# Shaping a nanobody against a putative pili assembly chaperone

The target is a putative gram-negative pili assembly chaperone from an unclassified Cyanobium, or possibly one domain of it.

Target sequence: MNAPLFSTSESLLGSLCHEAQALRGRGIQLAQALERCCDRSLRDRLGAESRQVLSRRRELLEVAKAWQRQGRGHSLALELLVELSSRPIPVA

Starting nanobody, numbered sequentially along the chain: EVKLVESGGGLVQPGGSLRLSCAASGSIDNFLFIGWYRQTPGKQRDLVADIVLRRYINYGDSVKGRFTISRDNTKNTVYLQMNSLKPEDTAVYYCYGSEDSDGEYWGQGTQVTVSS

A model of the two together, with the target as the first chain:
């Protein structure tokens, strides 16, 4: 069995990595918006979305851990998924 | 603890079709992985199909285009529609689910035999 490609591959691991990268980017955007926000209603909505992003990132990390345990193989795409899903979102 | 029970296995002629069902004793919404493996004697279990993160569908190379996985969350049931069956598809088929990296649930298995 060949390992999935990293780049824009349509493989499952590639799709998971694309989602992980998008989630990290969105998390950064939300952190920046929350830093500047003074409206309580907007802050509540941004906070809720930030929690959803973190929850989904945890699920992606759990999938990556289970992938290894299930013997589905090891690849650079899997390593990237772990890195993208576990790297902390910077706080300014 | 969630129990998984397979049904729908049996004997079928080459080119035929079968639909397997996996009924869960609880909600399948929390499963990060849910799907099907199969095993022939003397070999490791092979992935047939699964649904990952409630969204991504994955198929083993030998079944892609012939098998279709689906689910019905209201019935907590996952299905495997198997078309164009070949003798090589003969195996015990296991339902499989995982709610996180620490827990795996397996059914007892259902025999599928494809023979003339």
């Amino acid at each position: 069995m060949n390992a999935p490609l990293f780049s824009t591959s349509e493989s499952l691991l590639g799709s998971l990595c694309h989602e992980a990268q998008a989630l990290r980017g969105r998390g950064i955007q939300l952190a920046q918006a929350l830093e500047r926000c003074c409206d309580r209603s907007l802050r509540d909505r941004l906070g809720a979305e930030s929690r959803q992003v973190l929850s989904r990132r945890r699920e992606l990390l759990e999938v990556a851990k289970a992938w290894q345990r299930q013997g589905r193989g090891h690849s650079l795409a899997l390593e990237l998924l772990v890195e993208l899903s576990s790297r902390p979102i910077p706080v300014a | 603890e969630v129990k998984l029970v397979e049904s729908g296995g049996g004997l079928v002629q080459p080119g035929g079709s079968l639909r397997l069902s996996c009924a869960a004793s609880g909600s399948i919404d929390n499963f990060l992985f849910i799907g099907w493996y199969r095993q022939t004697p003397g070999k490791q279990r092979d992935l047939v199909a699964d649904i990952v993160l409630r969204r991504y569908i994955n198929y083993g190379d030998s079944v892609k285009g012939r098998f279709t996985i689906s689910r019905d969350n209201t019935k907590n049931t996952v299905y495997l529609q198997m078309n164009s069956l070949k003798p090589e598809d003969t195996a015990v088929y296991y339902c499989y689910g995982s709610e996180d990296s620490d827990g795996e649930y397996w059914g007892q298995g259902t025999q599928v035999t494809v023979s003339s």

Every structure here is a model of the target with its binder, so the binding outcomes are predictions rather than measurements.

## Round 1: F33I/Y56N/S101G

With F33I/Y56N/S101G, predicted affinity falls. In the starting nanobody, Phe33 of CDR1 lies against the target's Val63, Ala66, Trp67, Gln70 and Arg72. Tyr56 of CDR2 covers target Leu12, Ser15 and Leu16 and hydrogen-bonds to Glu19, while Ser101 of CDR3 hydrogen-bonds to target Glu62 and Arg69. The variant has no reliable placement, and with side chains trimmed in all three loops, we cannot tell which loss matters. The starting nanobody remains the working design.

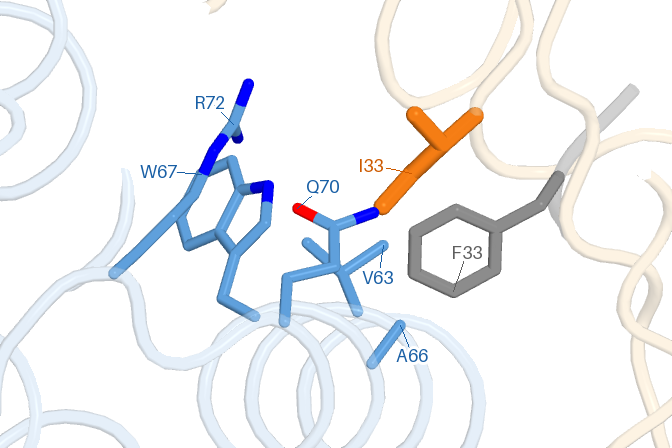
The F33I swap beside target Val63, Ala66, Trp67, Gln70 and Arg72, with the old side chain gray, the new one orange and target residues blue. Throughout, dashed lines are the polar contacts of just the one model drawn; the text follows the consensus of the predictions, so the two can differ.

## Round 2: N58Y/S98L/D100S

The N58Y/S98L/D100S variant is expected to be a stronger binder. In CDR2, Asn58 rests on target Leu12, whereas Tyr58 lies along Phe6, Ser7 and Thr8. The nanobody shifts to engage this N-terminal stretch of the target: its Tyr56 reaches Phe6, and its Ile57 meets Leu5 and makes a backbone hydrogen bond with Phe6.

In CDR3, Leu98 grazes target Ala66, and Ser100 is as marginal a neighbor of Glu62 as Asp100 was. The broader CDR2 contact may explain the gain, as may removing an acid near Glu62, but no swap is isolated. All three enter the working design.

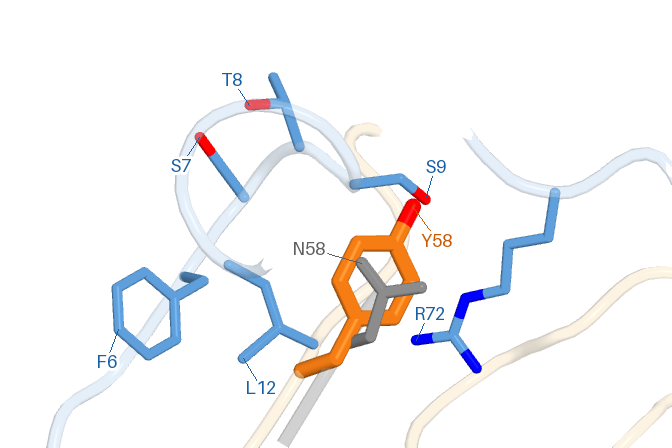
The N58Y swap, shown with target Phe6, Ser7, Thr8, Ser9, Leu12 and Arg72.

## Round 3: I57A

I57A leaves computed binding essentially unchanged. Alanine keeps this CDR2 position in touch with target Leu5, but loses Ala3 and the backbone hydrogen bond to Phe6. Elsewhere, the binder's Phe33 regains Gln70 and Arg72 and its Tyr58 picks up Leu12, which may offset the loss. The working design keeps Ile57.

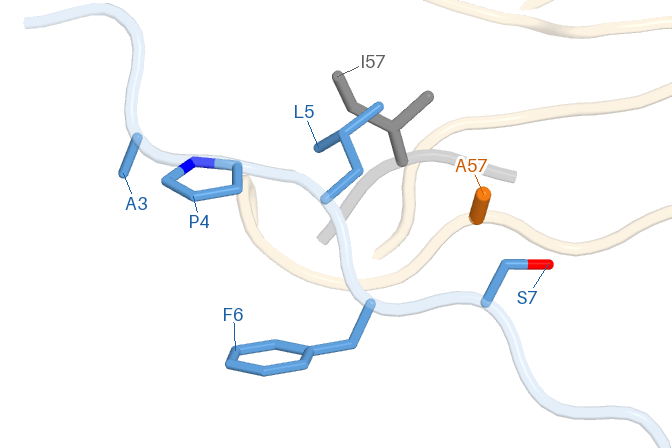
The I57A swap alongside the target segment from Ala3 to Ser7.

## Round 4: Y59W

Computed binding goes down with Y59W. The binder's Tyr59, in CDR2, rests on target Leu5 and pairs its backbone with Phe6. Tryptophan preserves the backbone bond but loses Leu5, and nearby Ile57 lets go of both target residues. The larger ring probably fits poorly against this stretch of chain, so Tyr59 stays.

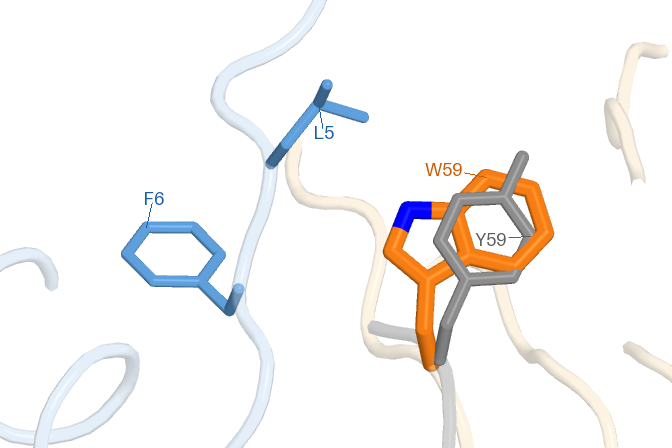
The Y59W swap next to target Leu5 and Phe6.

## Round 5: L53P/Y59V/S100Y

Predicted affinity falls sharply for L53P/Y59V/S100Y, and the model cannot settle on a binding mode. Leu53 of CDR2 normally nestles among target Arg56, Glu59, Leu60 and Val63, with a backbone hydrogen bond to Arg56. Proline shortens that reach and constrains the loop, making it a plausible culprit. However, Val59 also removes the ring that meets target Leu5, and Tyr100 adds bulk near Glu62. None is kept.

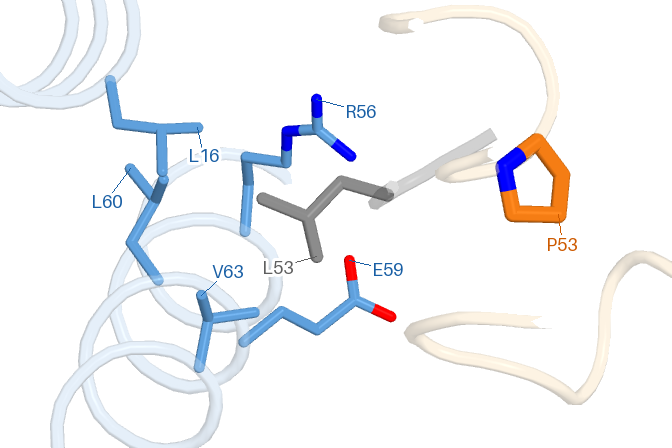
The L53P swap, overlaid on the earlier pose, with target Leu16, Arg56, Glu59, Leu60 and Val63.

## Round 6: Y96F

Y96F is expected to make a weaker binder. Tyr96, at the base of CDR3, hydrogen-bonds to target Gln70, and phenylalanine makes no lasting contact there. Since the two side chains differ only by a hydroxyl, that bond is the likely reason to retain tyrosine.

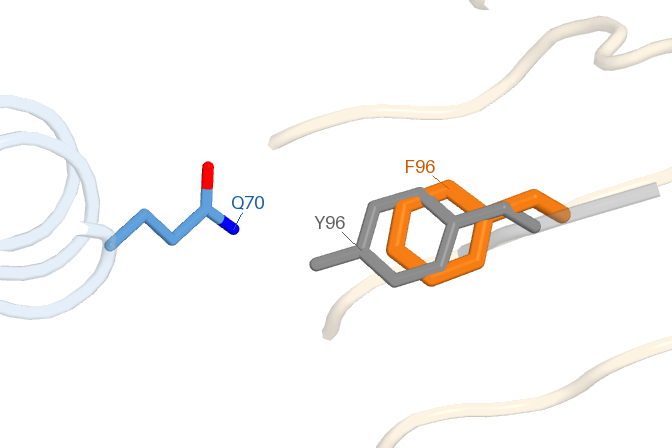
The Y96F swap near target Gln70.

## Round 7: V52R

With V52R, computed binding drops steeply. The binder's Val52, in CDR2, only brushes target Leu12 and Arg72, yet arginine here leaves the complex without a dependable model. A long, positive side chain probably struggles between a hydrophobic residue and another arginine. Val52 stays, showing that a light contact need not mean room to spare.

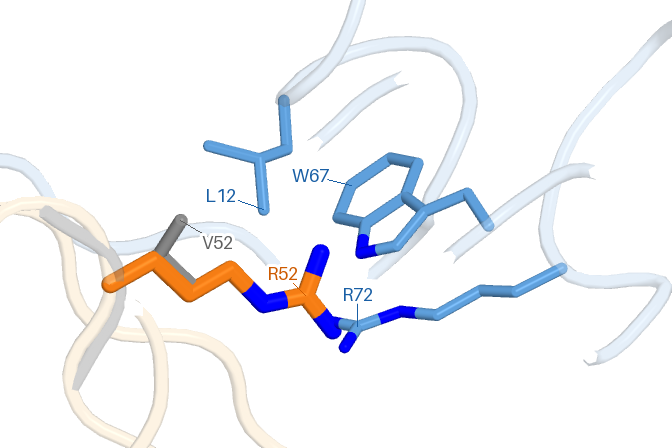
The V52R swap, superposed on the earlier pose, with target Leu12, Trp67 and Arg72.

## Round 8: F33G/Y58H/D102E

The F33G/Y58H/D102E variant is expected to be a much weaker binder, and its position on the target is uncertain. Glycine removes the ring lying on target Val63, Ala66 and Trp67 and may loosen CDR1. Histidine offers a smaller, more polar surface than Tyr58 to target Phe6, Ser7 and Thr8. In CDR3, glutamate keeps the charge of Asp102 but lengthens the side chain that forms a salt bridge with target Arg69. These effects cannot be separated, and the working design stands.

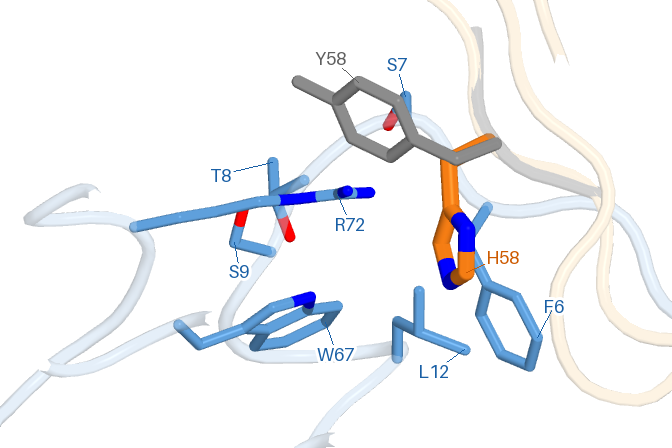
The Y58H swap, placed on the earlier pose, with target Phe6, Ser7, Thr8, Ser9, Leu12, Trp67 and Arg72.

## Round 9: Y56Q

Y56Q alone brings a large fall in predicted affinity. The binder's Tyr56 spreads across target Phe6, Leu12, Ser15 and Leu16 and hydrogen-bonds to Glu19. Glutamine can make hydrogen bonds too, but has no flat face to cover the leucines, and the variant yields no trustworthy complex. This site seems to want a ring and a polar tip together, so tyrosine is retained.

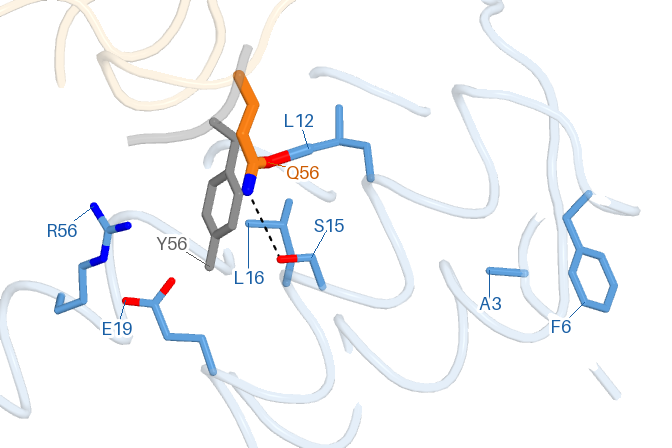
The Y56Q swap among target Phe6, Leu12, Ser15, Leu16 and Glu19, with Ala3 and Arg56 also drawn.

## Round 10: R55L/Y56I/Y58S

Computed binding goes far down with R55L/Y56I/Y58S, and no convincing pose emerges. Leucine removes the charge of the binder's Arg55, which skims target Ala3, Pro4, Glu19 and Arg56. Ile56 is hydrophobic but cannot hydrogen-bond to Glu19 through its side chain, and Ser58 gives up the ring along Phe6, Ser7 and Thr8. Losing Tyr56 could be enough, judging by the previous round, though the other swaps may contribute. All are discarded.

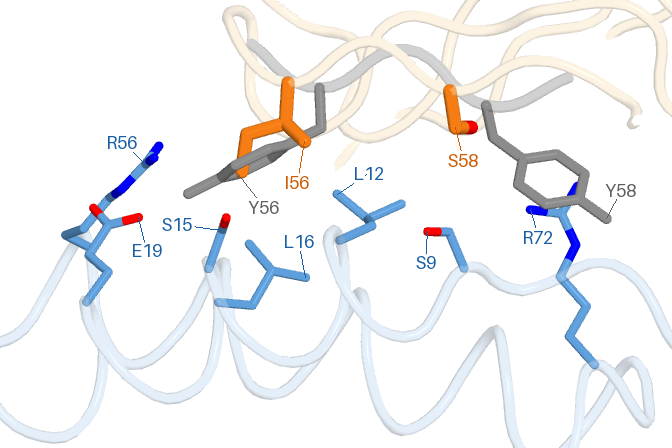
The Y56I and Y58S swaps with target Ser9, Leu12, Ser15, Leu16, Glu19, Arg56 and Arg72.

## Round 11: E99I

With E99I, predicted affinity rises substantially. Neither glutamate nor isoleucine at this CDR3 position makes a persistent contact with the target. Nearby, the binder's Glu104 gains a hydrogen bond to target Gln70, while its Asp102 loses the salt bridge to Arg69.

That exchange hardly explains so large a gain. The β-branched isoleucine may favor a more suitable loop shape, or removing a negative charge may help a loop that sits near target Glu62, but both ideas are conjecture. Ile99 joins the working design.

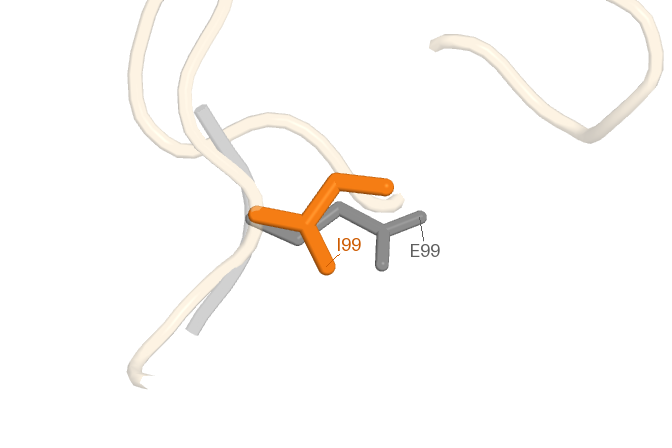
The E99I swap, with no target residue close enough to be drawn.

## Round 12: L53V/Y56E/S101K

L53V/Y56E/S101K is expected to bind far more weakly. Val53 reaches only target Val63, losing Arg56, Glu59 and Leu60. Glu56 keeps Leu12 and hydrogen-bonds to Ser15, but gives up Pro4, Phe6, Leu16 and the bond to Glu19. Lys101 retains the backbone bond to Glu62 while bringing a positive charge near the target's Arg58.

The binder's Val52 and Glu104 also lose their partners, Trp67 and Gln70. New contacts from Phe33 to target Arg72 and from Tyr58 to Ser9 apparently cannot compensate, and the variant is set aside.

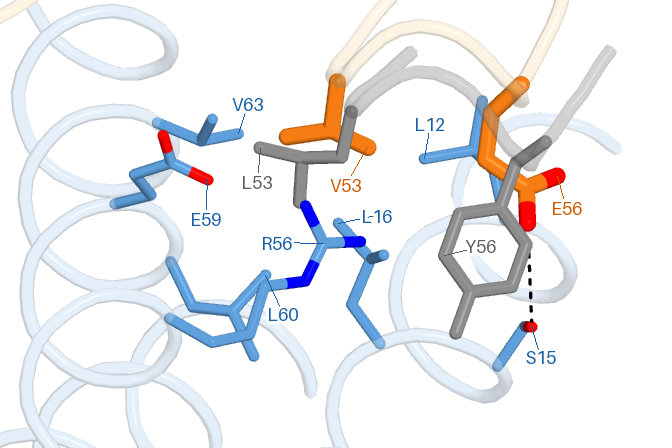
The Y56E and L53V swaps facing target Leu12, Ser15, Leu16, Arg56, Glu59, Leu60 and Val63.

## Round 13: R54Y/Y56W/Y59R

Predicted affinity drops heavily for R54Y/Y56W/Y59R, which the model cannot place with any assurance. The binder's Arg54 sits near the like-charged target Arg56 but forms a salt bridge with Glu59, and tyrosine removes both interactions. Trp56 is aromatic, though bulkier and without the hydroxyl for Glu19. Arg59 puts a charge where a ring met target Leu5. Any of these CDR2 swaps could be responsible, and none is adopted.

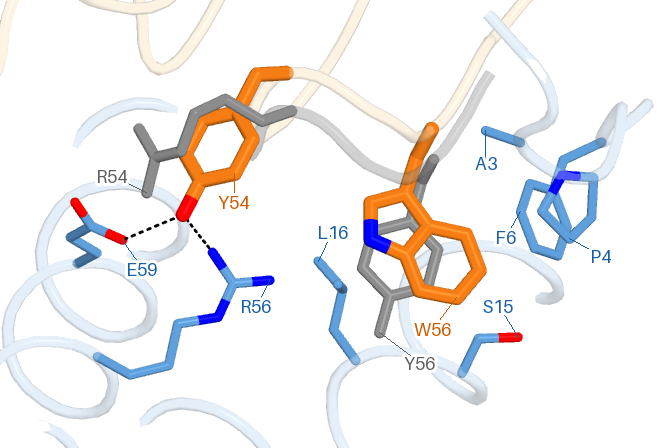
The Y56W and R54Y swaps with target Ala3, Pro4, Phe6, Ser15, Leu16, Arg56 and Glu59.

## Round 14: L53F/I57L/Y58F

For L53F/I57L/Y58F, computed binding goes down by a wide margin. Phe53 keeps leucine's neighbors and adds target Leu16, but loses the backbone bond to Arg56. Leu57 disengages from the target's Ala3 to Phe6 stretch, and Phe58 trades Ser7 for Phe6, Ser9 and Leu12.

The binder's Tyr37, Leu98 and Glu104 gain contacts with target Gln70, Glu62 and Arg69, respectively. Against that, Arg55 loses its salt bridge to Glu19, Tyr56 leaves Ser15 and Leu47 leaves Arg72. These conservative-looking swaps seem together to unseat CDR2, and the working design is unchanged.

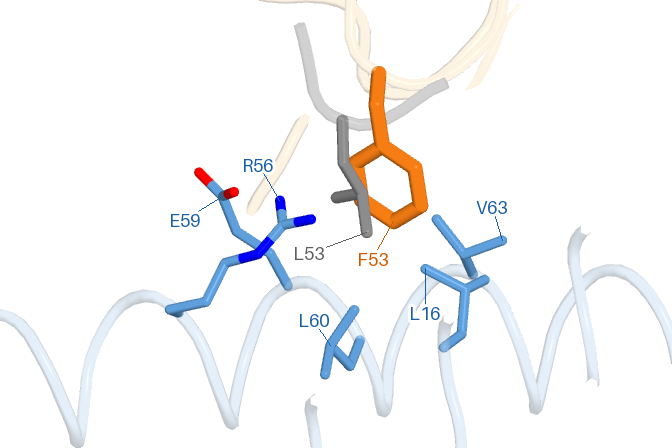
The L53F swap among target Leu16, Arg56, Glu59, Leu60 and Val63.

## Round 15: V52L/R55K/Y56E

A much weaker binder is expected from V52L/R55K/Y56E, again without a credible pose. Leucine enlarges the binder's Val52, which now rests on target Trp67. Lysine keeps the charge of Arg55 but changes the geometry available for its salt bridge to Glu19. Glu56 replaces a ring with an acid near that same target glutamate, which seems the likeliest problem, though it is not tested alone. The swaps are dropped.

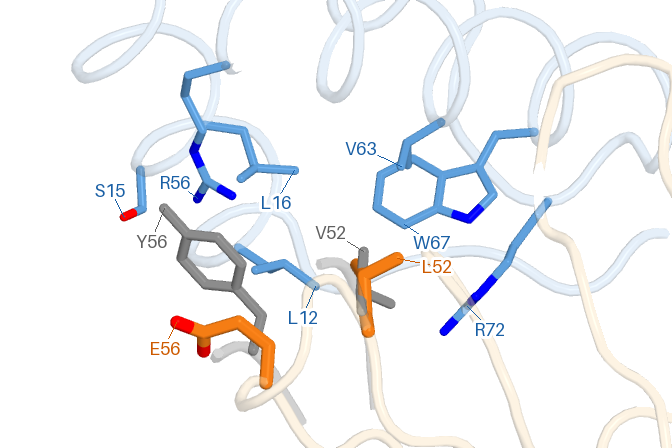
The Y56E and V52L swaps with target Leu12, Ser15, Leu16, Arg56, Val63, Trp67 and Arg72.

## Round 16: I57A

I57A, now made with Ile99 present, lowers predicted affinity sharply. Alanine keeps target Leu5 and the backbone bond to Phe6, but loses Ala3 and the backbone bond to Pro4. The binder's Tyr56, Tyr58 and Glu104 also part from Ser15, Thr8 and Gln70, while Ile51, Val52 and Arg55 find new contacts with Leu5, Leu12 and Phe6.

The same swap was neutral in round 3, so its cost depends on the rest of the design, perhaps because Ile57 now helps hold a more exacting fit. Isoleucine stays.

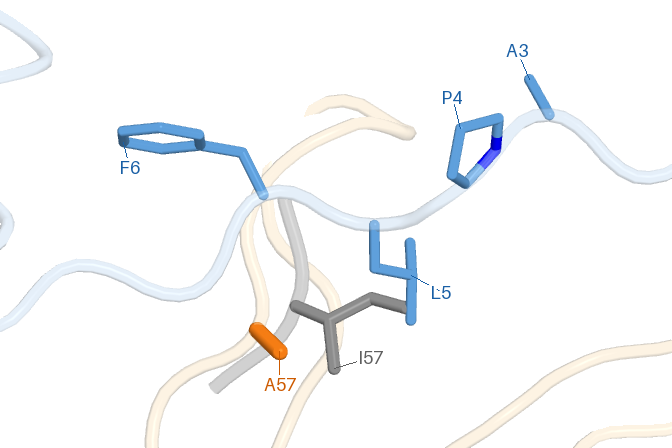
The I57A swap beside target Ala3, Pro4, Leu5 and Phe6.

## Round 17: F33A

Computed binding goes up with F33A. The binder's Phe33 lies on target Ala66 and Trp67, and alanine has no sustained contact of its own. CDR3 gains instead: Leu98 settles onto Ala66, and Ser101 lies against Glu62 with an added hydrogen bond. Removing the ring may let that loop approach more closely.

The earlier isoleucine and glycine variants carried other swaps, so they never established a need for phenylalanine. Ala33 enters the working design.

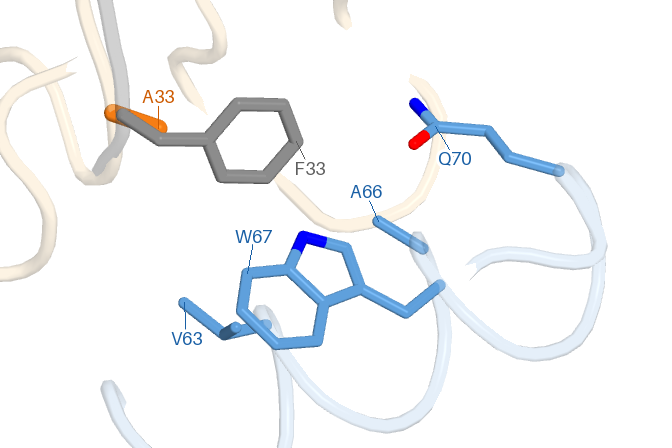
The F33A swap opposite target Val63, Ala66, Trp67 and Gln70.

## Round 18: L32F

With L32F, predicted affinity falls a long way. Leu32 of CDR1 fits against Glu59, Glu62 and Val63 on a target helix, and the phenylalanine variant has no well-defined binding mode. A wider, more rigid side chain probably crowds this surface, so Leu32 is kept.

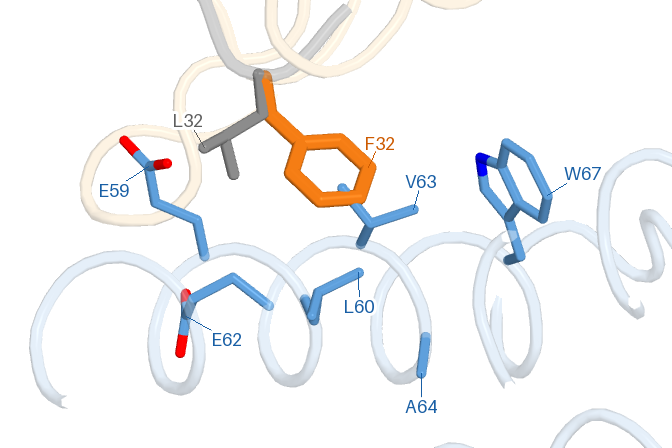
The L32F swap, set onto the earlier pose, with target Glu59, Leu60, Glu62, Val63, Ala64 and Trp67.

## What this target wants from a binder

The best design overall comes from round 17 and carries F33A/N58Y/S98L/E99I/D100S. Its interface is modeled with confidence, and it is expected to bind much more strongly than the starting nanobody.

Final sequence: EVKLVESGGGLVQPGGSLRLSCAASGSIDNFLAIGWYRQTPGKQRDLVADIVLRRYIYYGDSVKGRFTISRDNTKNTVYLQMNSLKPEDTAVYYCYGLISSDGEYWGQGTQVTVSS

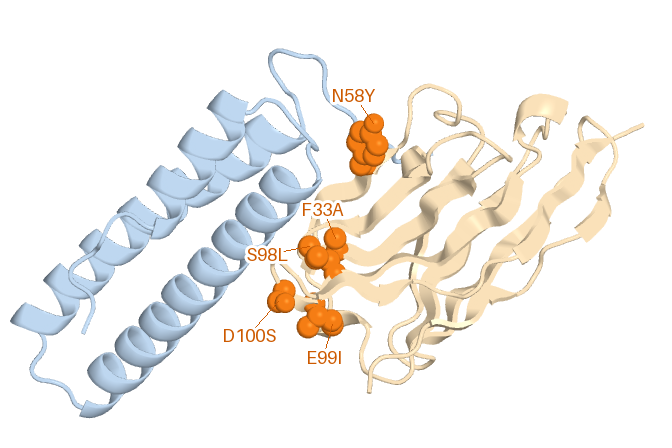
The whole final complex, with the target pale blue, the binder pale orange and side chains that differ from the start as orange spheres.

The predictions favor closely fitted hydrophobic side chains in CDR1 and CDR2. The binder's Leu32 and Leu53 share the target helix around Glu59 and Val63, and Val52 meets Trp67. Tyr56 covers Leu12, Ser15 and Leu16 while bonding to Glu19, and every variant replacing it fares worse. Tyr59 suits target Leu5. Ile57 is worth keeping, although neither it nor Tyr58 has a clear contact in the final model.

Around this core, the models pair opposite charges: binder Asp50 with target Arg72, Arg54 with Glu59, Arg55 with Glu19 and Glu104 with Arg69. These pairs are not tested individually, but the Tyr96 hydroxyl facing Gln70 has direct support. A small alanine at binder position 33 is favored, apparently making room for Leu98 and Ser101 to engage the helix, as is isoleucine at 99 despite its lack of contact.

The predictions argue against larger rings at binder positions 32 and 59, a long positive side chain at 52, and losing the tyrosine ring at 56 or the hydroxyl at 96.